# Mutating a minibinder against a DUF6483 family protein

The target was a DUF6483 family protein from an uncultured Intestinimonas sp., possibly a single domain of it.

Target sequence: MTQGMEELGRGTLLWKLSREVLGKDSTDYIPTGEHPETDLLFLKLNLLLDRGDFNKAEDMLFEAAEEELPGTLELAVDVYARLNQLPEAALQAGNYSKEEIREGLLDLMEQFGIRL

Starting binder: QKEISEEEFLKKFEKYLKEKDPELYKKFKELQDDELSEKIKQVIRVGRLLFQNHDKGISIEEFFKTERFKEFLEAFRELIEAEAEKLKKKKQ

The two are predicted to dock like this:
């Protein structure tokens, strides 16, 4: 079963996480105010993504996951979905890659104990 | 509790900025001379939600003293500074 997840592409992983784990038809994070620290993190991540600081954004996501900040999985799916829509050249300009999206998703799923 | 509109939140937030950080207020108003970017609109929406869903139902003036608001203000400042820098580069 874990072998099946490792064979899934990054886009399939994102949509399975959204639909099967989060129960959503969208990969978007929508701030509601119910998780104020996560809503604030969302704003900070948007700034980092706009600046091309992709590795720092990923580091902050994993720090939030380690701290068990509520809503972190939903936020991470949003961030990785946005990274996945960028061209390879844009990611590489920020010292990142499409392969790192998939690896980050798998690491995140392991930390949350998620098996698809 | 009565729901506050985005327009009312923005009005009170602008008053706060004008009084407490006039440099940031000026930069924000200069960016508003053009179309407000979706990035700025989203930050304002989050600010309103942080106030509206505050656990104790405090006044907006008391919300502006909270650590949660101060964290929001720092994110807002970083966005405004970044957008202002982009505008200066376009004028060169």
């Amino acid at each position: 079963m874990t072998q099946g997840m490792e064979e899934l592409g990054r886009g399939t992983l994102l949509w399975k996480l959204s639909r099967e784990v989060l129960g959503k038809d969208s990969t978007d994070y929508i701030p509601t105010g119910e998780h104020p620290e996560t809503d604030l993190l969302f704003l900070k991540l948007n700034l980092l993504l706009d600046r091309g600081d992709f590795n720092k954004a990923e580091d902050m996501l994993f720090e939030a996951a380690e701290e068990e900040l509520p809503g972190t999985l939903e936020l991470a799916v949003d961030v990785y979905a946005r990274l996945n829509q960028l061209p390879e050249a844009a990611l590489q300009a920020g010292n990142y890659s499409k392969e790192e999206i998939r690896e980050g998703l798998l690491d995140l799923m392991e930390q949350f104990g998620i098996r698809l | 509790q009565k729901e506050i509109s985005e327009e009312e939140f923005l009005k009170k937030f602008e008053k706060y900025l004008k009084e407490k950080d006039p440099e940031l207020y000026k930069k924000f108003k200069e960016l508003q001379d053009d179309e407000l970017s979706e990035k700025i609109k989203q930050v304002i929406r989050v600010g309103r939600l942080l106030f509206q869903n505050h656990d104790k139902g405090i006044s907006i003036e008391e919300f502006f003293k909270t650590e949660r608001f101060k964290e929001f203000l720092e994110a807002f400042r970083e966005l405004i500074e970044a957008e202002a820098e982009k505008l200066k580069k376009k004028k060169q």

Nothing here was measured: all structures and mutational effects were computed by a predictive model.

## Helix 3 and the target's Pro31–Gly33 loop

The first variant, Leu49→Lys/Phe72→Ile, was predicted to be neutral relative to the template, the best design so far. On binder helix 3, Leu49 had rested against the target's Pro31 and Thr32, while lysine kept only Thr32. On helix 5, the smaller isoleucine met target Leu40 where Phe72 had met Leu43.

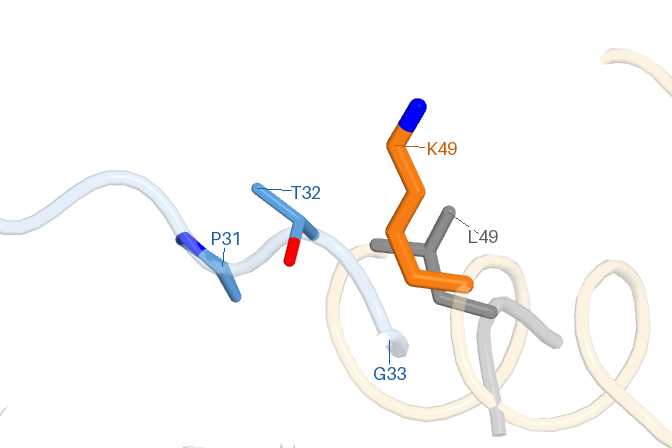
Leu49→Lys beside target Pro31, Thr32 and Gly33, with the old side chain gray, the new one orange and target residues blue. Here and below, any dashes link polar atoms that lie close in one sampled model; a bond that most other predictions lack is treated as absent in the text.

Gln42→Leu/Val46→Gly, both on helix 3, was predicted to be strongly deleterious. Gln42 had touched target Phe42 and hydrogen-bonded to Asn46, while Val46 nestled among target Pro31, Asp39 and Leu43. The variant could not be placed reliably, perhaps because leucine cannot form that bond and glycine both leaves a cavity and destabilizes helices.

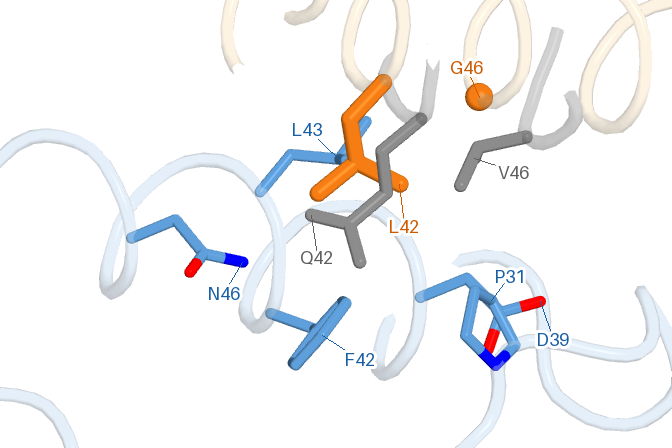
Gln42→Leu/Val46→Gly with target Pro31, Asp39, Phe42, Leu43 and Asn46.

For Leu49→Thr/Arg68→Leu, the prediction was deleterious. Threonine traded target Pro31 for Gly33, keeping Thr32, and position 68 on helix 5 still touched target Pro36. Reduced nonpolar cover over the loop may have contributed.

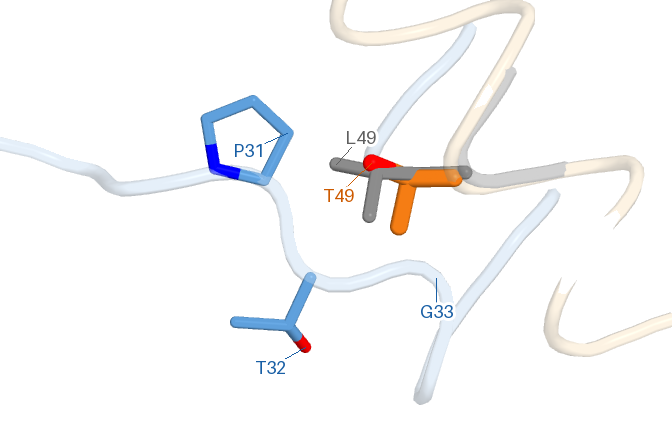
Leu49→Thr with target Pro31, Thr32 and Gly33.

Val46→Asn/Arg68→Tyr was predicted to be highly deleterious. No trustworthy binding arrangement emerged to replace the contacts of Val46 with its pocket and Arg68 with target Pro36. Burying a polar amide in place of valine is a plausible cause, though the tyrosine may share responsibility.

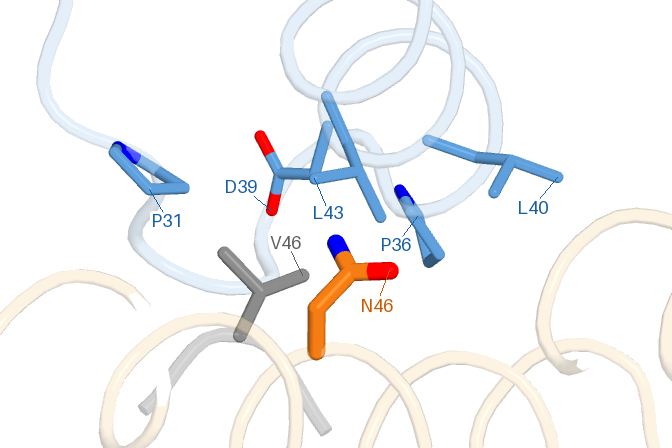
Val46→Asn with target Pro31, Pro36, Asp39, Leu40 and Leu43.

Val46→Ile/Asn53→Gln also had a deleterious predicted effect. Isoleucine kept target Pro31 and Asp39 but exchanged Leu43 for Phe42. Farther along helix 3, Asn53 had hydrogen-bonded to the backbone of target Thr32; glutamine lost that bond and lay against Gly33 and Pro36. Each side chain grew by one carbon, suggesting that length matters in at least one place.

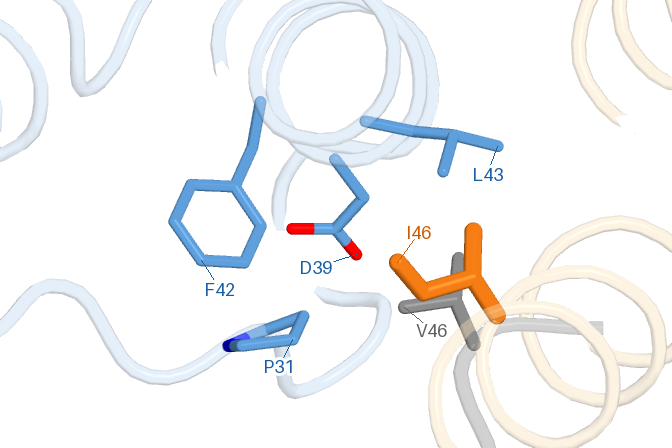
Val46→Ile with target Pro31, Asp39, Phe42 and Leu43.

Leu49→Ile/Glu78→Lys was predicted to be deleterious. Isoleucine added target Gly33 to the existing loop contacts, while binder Arg68 left Pro36. On helix 5, position 78 only grazed target Leu47 with either residue, so the contacts offer no clear explanation.

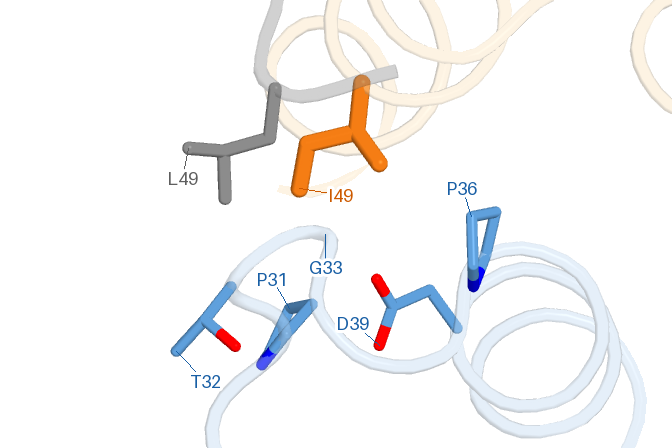
Leu49→Ile with target Pro31, Thr32, Gly33, Pro36 and Asp39.

The model rated Leu49→Ala/Asn53→Leu as severely deleterious. Alanine met target Gly33 and Pro36 instead of Pro31 and Thr32, and leucine, touching Pro36, could not maintain the backbone hydrogen bond. Binder Gln42 gained Pro31, but Arg68 and Leu79 lost their partners, suggesting that a weaker hold on the loop unsettled helix 5 too.

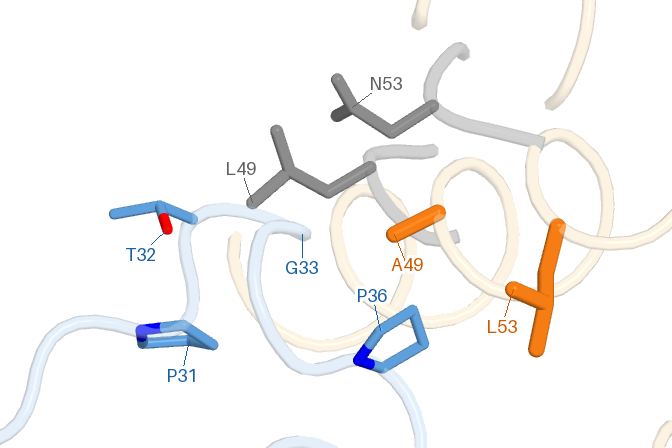
Leu49→Ala/Asn53→Leu with target Pro31, Thr32, Gly33 and Pro36.

## Around the target's Leu40, Leu43 and Leu47

Phe28→Tyr/Phe72→Tyr was predicted to be neutral. Position 28, on helix 2, had no consistent target contact in either form. Tyr72 kept target Leu43 and added Leu40, and binder Arg45 hydrogen-bonded to the Pro31 backbone, yet these additions brought no clear advantage.

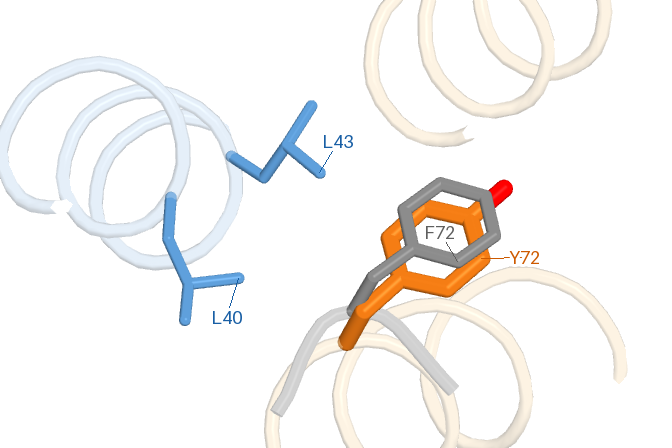
Phe72→Tyr with target Leu40 and Leu43.

Asp33→Gly/Ala75→Val was predicted to be beneficial and became the template. On helix 5, Ala75 had reached only target Leu43, whereas valine also reached Lys44 and Leu47, plausibly filling spare room along the target helix. Binder position 33 made no lasting target contact before or after, but glycine may have eased the loop it occupied.

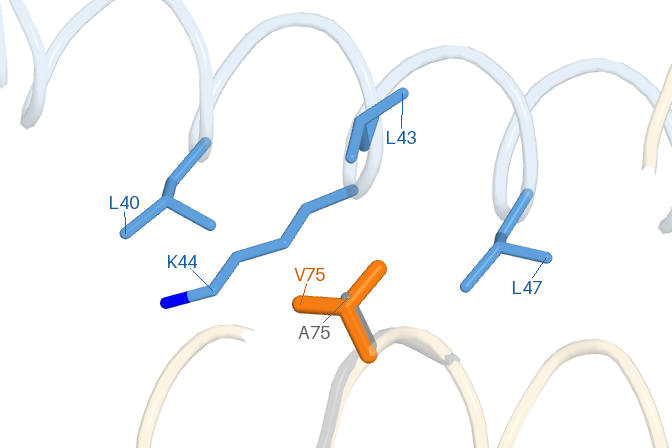
Ala75→Val with target Leu40, Leu43, Lys44 and Leu47.

Leu49→Ala/Leu50→Phe gave a strongly deleterious prediction. Ala49 merely brushed the target loop. On helix 3, Leu50 had covered target Pro36 and Leu40, and phenylalanine spread onto Gly33 and Asp39 as well, possibly crowding the site. Target Asp50 gained a salt bridge with binder Lys86, but also a repulsive neighbor in Glu83.

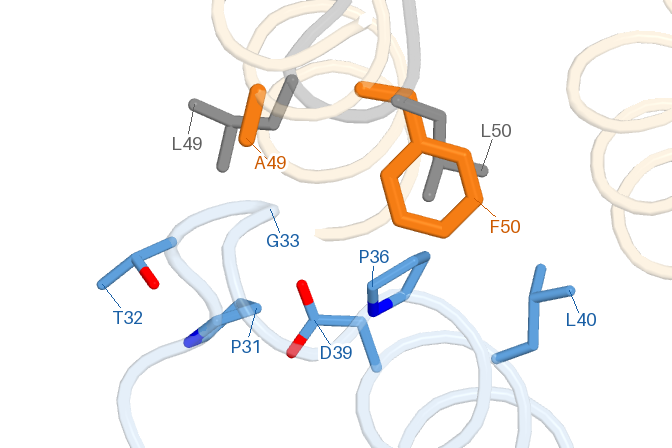
Leu49→Ala/Leu50→Phe with target Pro31, Thr32, Gly33, Pro36, Asp39 and Leu40.

Leu50→Ile/Glu71→Lys was predicted to be beneficial, and both mutations joined the template. Isoleucine retained target Pro36 and Leu40, while Lys71 on helix 5 largely withdrew from Leu40. Binder His54 now met Pro36, and Glu78 formed a salt bridge with target Lys44. This apparent reseating seems to have outweighed the lost contacts of binder Leu49 with Pro31, Phe72 with Leu43 and Val75 with Lys44.

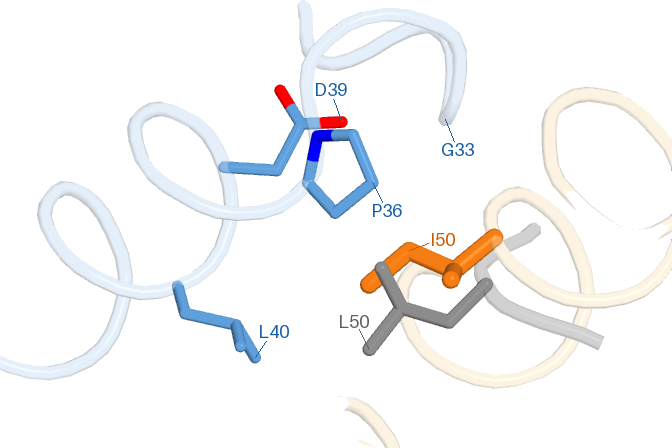
Leu50→Ile with target Gly33, Pro36, Asp39 and Leu40.

Gln42→Leu/Val46→Phe was predicted to be very deleterious, and left the binder's placement uncertain. The ring was probably too large for the valine's pocket, and leucine again could not hydrogen-bond to target Asn46.

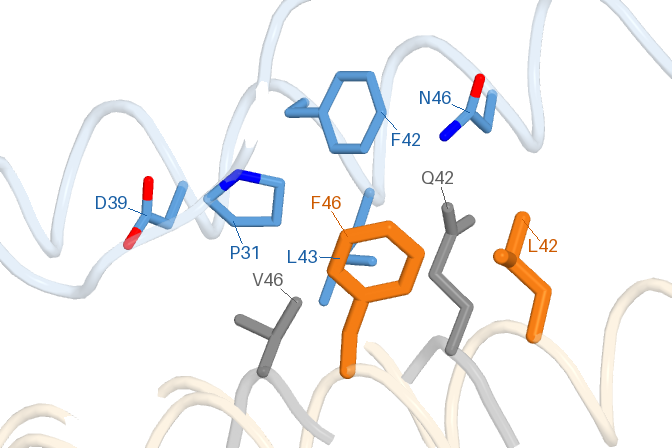
Gln42→Leu/Val46→Phe with target Pro31, Asp39, Phe42, Leu43 and Asn46.

## The charged rim and neighboring sites

Lys39→Glu/Glu78→Tyr had a large deleterious effect in the model. On helix 3, Lys39 had paired with target Asp50, so glutamate turned attraction into repulsion. Glu78 had formed salt bridges with target Lys44 and Arg51; tyrosine kept Leu47 and hydrogen-bonded to Arg51, but offered no charge. Binder Gln42 also lost its bond to Asn46.

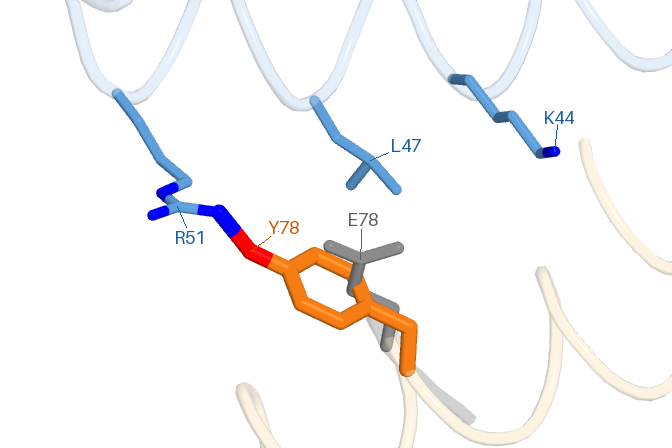
Glu78→Tyr with target Lys44, Leu47 and Arg51.

Leu10→Lys/Ile50→Leu was predicted to be deleterious. Restoring leucine kept target Pro36 and Leu40 and revived earlier contacts of binder residues 49, 71 and 72, but His54 left Pro36. This fits a preference for isoleucine, although lysine on helix 1, which like Leu10 had no regular target partner, could have disturbed the fold.

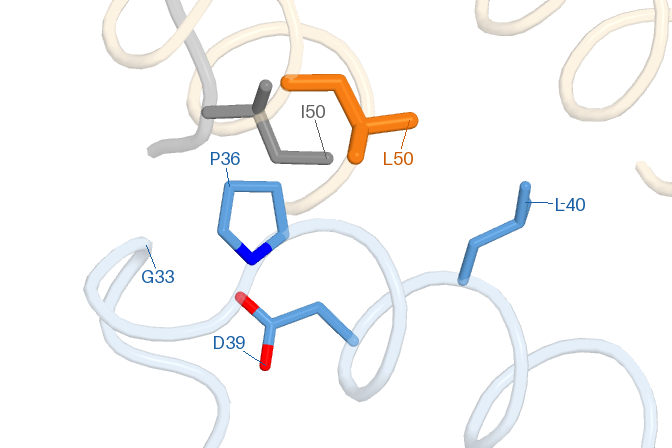
Ile50→Leu with target Gly33, Pro36, Asp39 and Leu40.

The prediction for Lys39→Gly/Leu79→Ala was neutral. Glycine gave up the salt bridge to target Asp50, while alanine on helix 5 still touched target Leu47. Binder Glu78 also lost Leu47 and Arg51. These interactions seemed dispensable here, perhaps because exposed ion pairs compete with water.

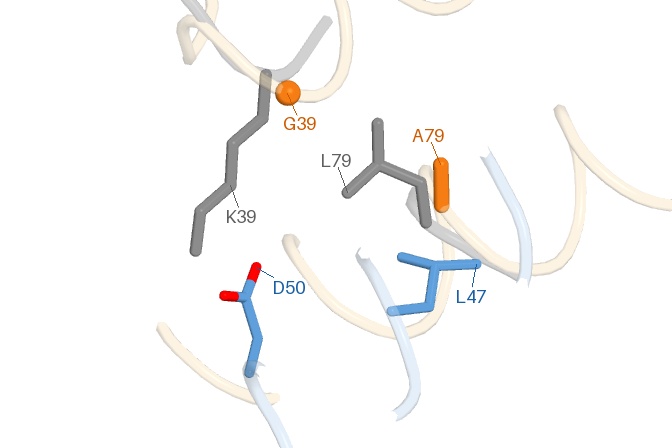
Lys39→Gly/Leu79→Ala with target Leu47 and Asp50.

Glu78→Lys/Leu79→Phe was predicted to be sharply deleterious. Lysine lost the bridges to target Lys44 and Arg51 and scarcely reached Leu47. Phenylalanine extended from Leu47 to Leu43, and binder Val75 regained Lys44. A positive charge facing basic residues, or the ring's bulk, may have outweighed the extra packing.

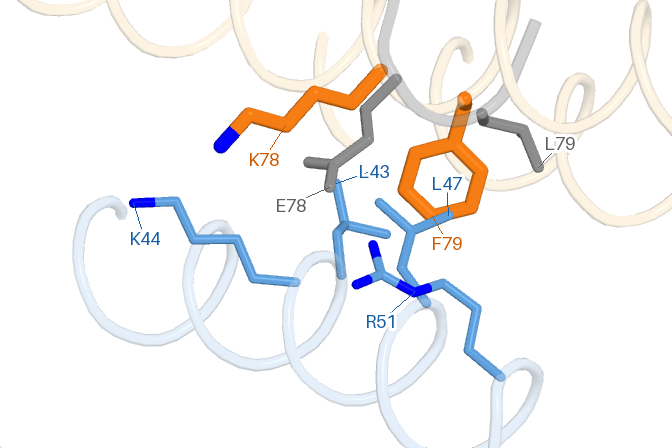
Glu78→Lys/Leu79→Phe with target Leu43, Lys44, Leu47 and Arg51.

## Along helix 3

Gln42→Asn/Val46→Tyr came out as strongly deleterious in the prediction. The shorter asparagine no longer held target Phe42 or Asn46. Tyrosine touched target Pro31 and Leu43 but lost Asp39, consistent with a pocket too small for rings.

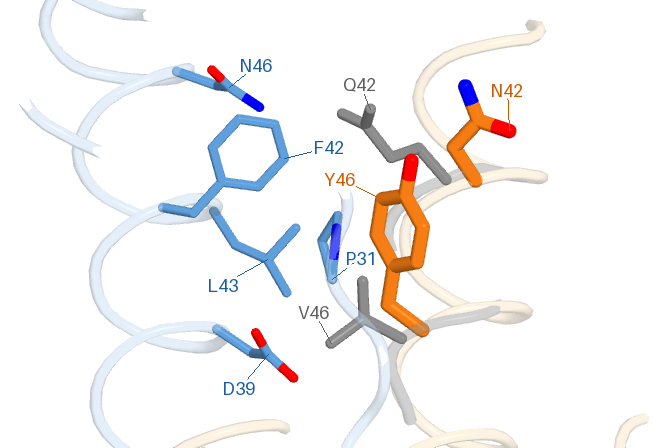
Gln42→Asn/Val46→Tyr with target Pro31, Asp39, Phe42, Leu43 and Asn46.

Lys39→Arg/Val46→Asn was predicted to be highly deleterious. Arginine preserved the bridge to target Asp50 but approached the like-charged target Arg82. Asn46 only skimmed Pro36, Asp39, Leu40 and Leu43, and the binder shifted, separating its Gln42 from Phe42 and Asn46 and its Leu49 from Thr32. As before, a polar group seemed a poor substitute for valine.

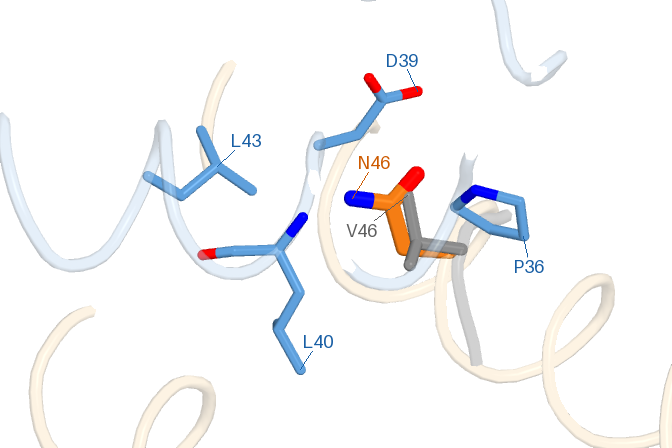
Val46→Asn with target Pro36, Asp39, Leu40 and Leu43, the old binder overlaid on the new pose.

Lys39→Glu/Leu49→Ile was predicted to be deleterious. Isoleucine kept target Thr32, but glutamate again confronted Asp50. Binder Arg68 gained a bridge to target Glu37, while Asn53 lost Gly33 and Glu78 lost Arg51. Since the earlier variant with Gly39 was neutral, repulsion is a likelier cause than the missing Asp50 bridge, though isoleucine may have contributed.

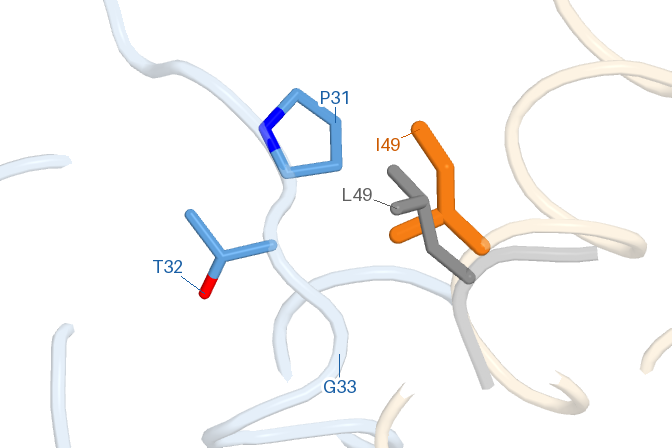
Leu49→Ile with target Pro31, Thr32 and Gly33.

## The complete interface

The best design carried Asp33→Gly/Leu50→Ile/Glu71→Lys/Ala75→Val. Together these were predicted to be strongly beneficial relative to the start, with a confidently modelled interface.

Final binder: QKEISEEEFLKKFEKYLKEKDPELYKKFKELQGDELSEKIKQVIRVGRLIFQNHDKGISIEEFFKTERFKKFLEVFRELIEAEAEKLKKKKQ

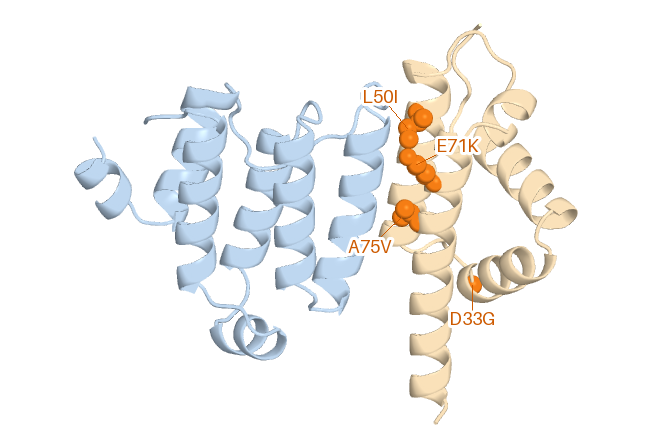
The final complex, with the target pale blue, the binder pale orange and mutated side chains as orange spheres.

Although mutations were always tested in pairs, the predictions favored a consistent pattern: compact nonpolar side chains against the target's Pro36, Leu40, Leu43 and Leu47. Binder helix 3 supplied Val43, Val46 and Ile50, and helix 5 supplied Val75 alongside the larger Phe72 and Leu79. Position 46 looked the most demanding, since every variant replacing its valine fared worse.

Around this core, the predictions favored Gln42 for hydrogen bonding to target Asn46, Asn53 for the Thr32 backbone, Leu49 over the target loop, His54 and Arg68 beside Pro36, and an acidic residue at 78 facing target Lys44 and Arg51. Position 72 appeared tolerant of other large hydrophobic residues, and Lys39 and Leu79 could be trimmed together. The predictions argued against glycine, polar groups or rings at 46, phenylalanine at 50, alanine at 49, a negative charge at 39 and a positive one at 78.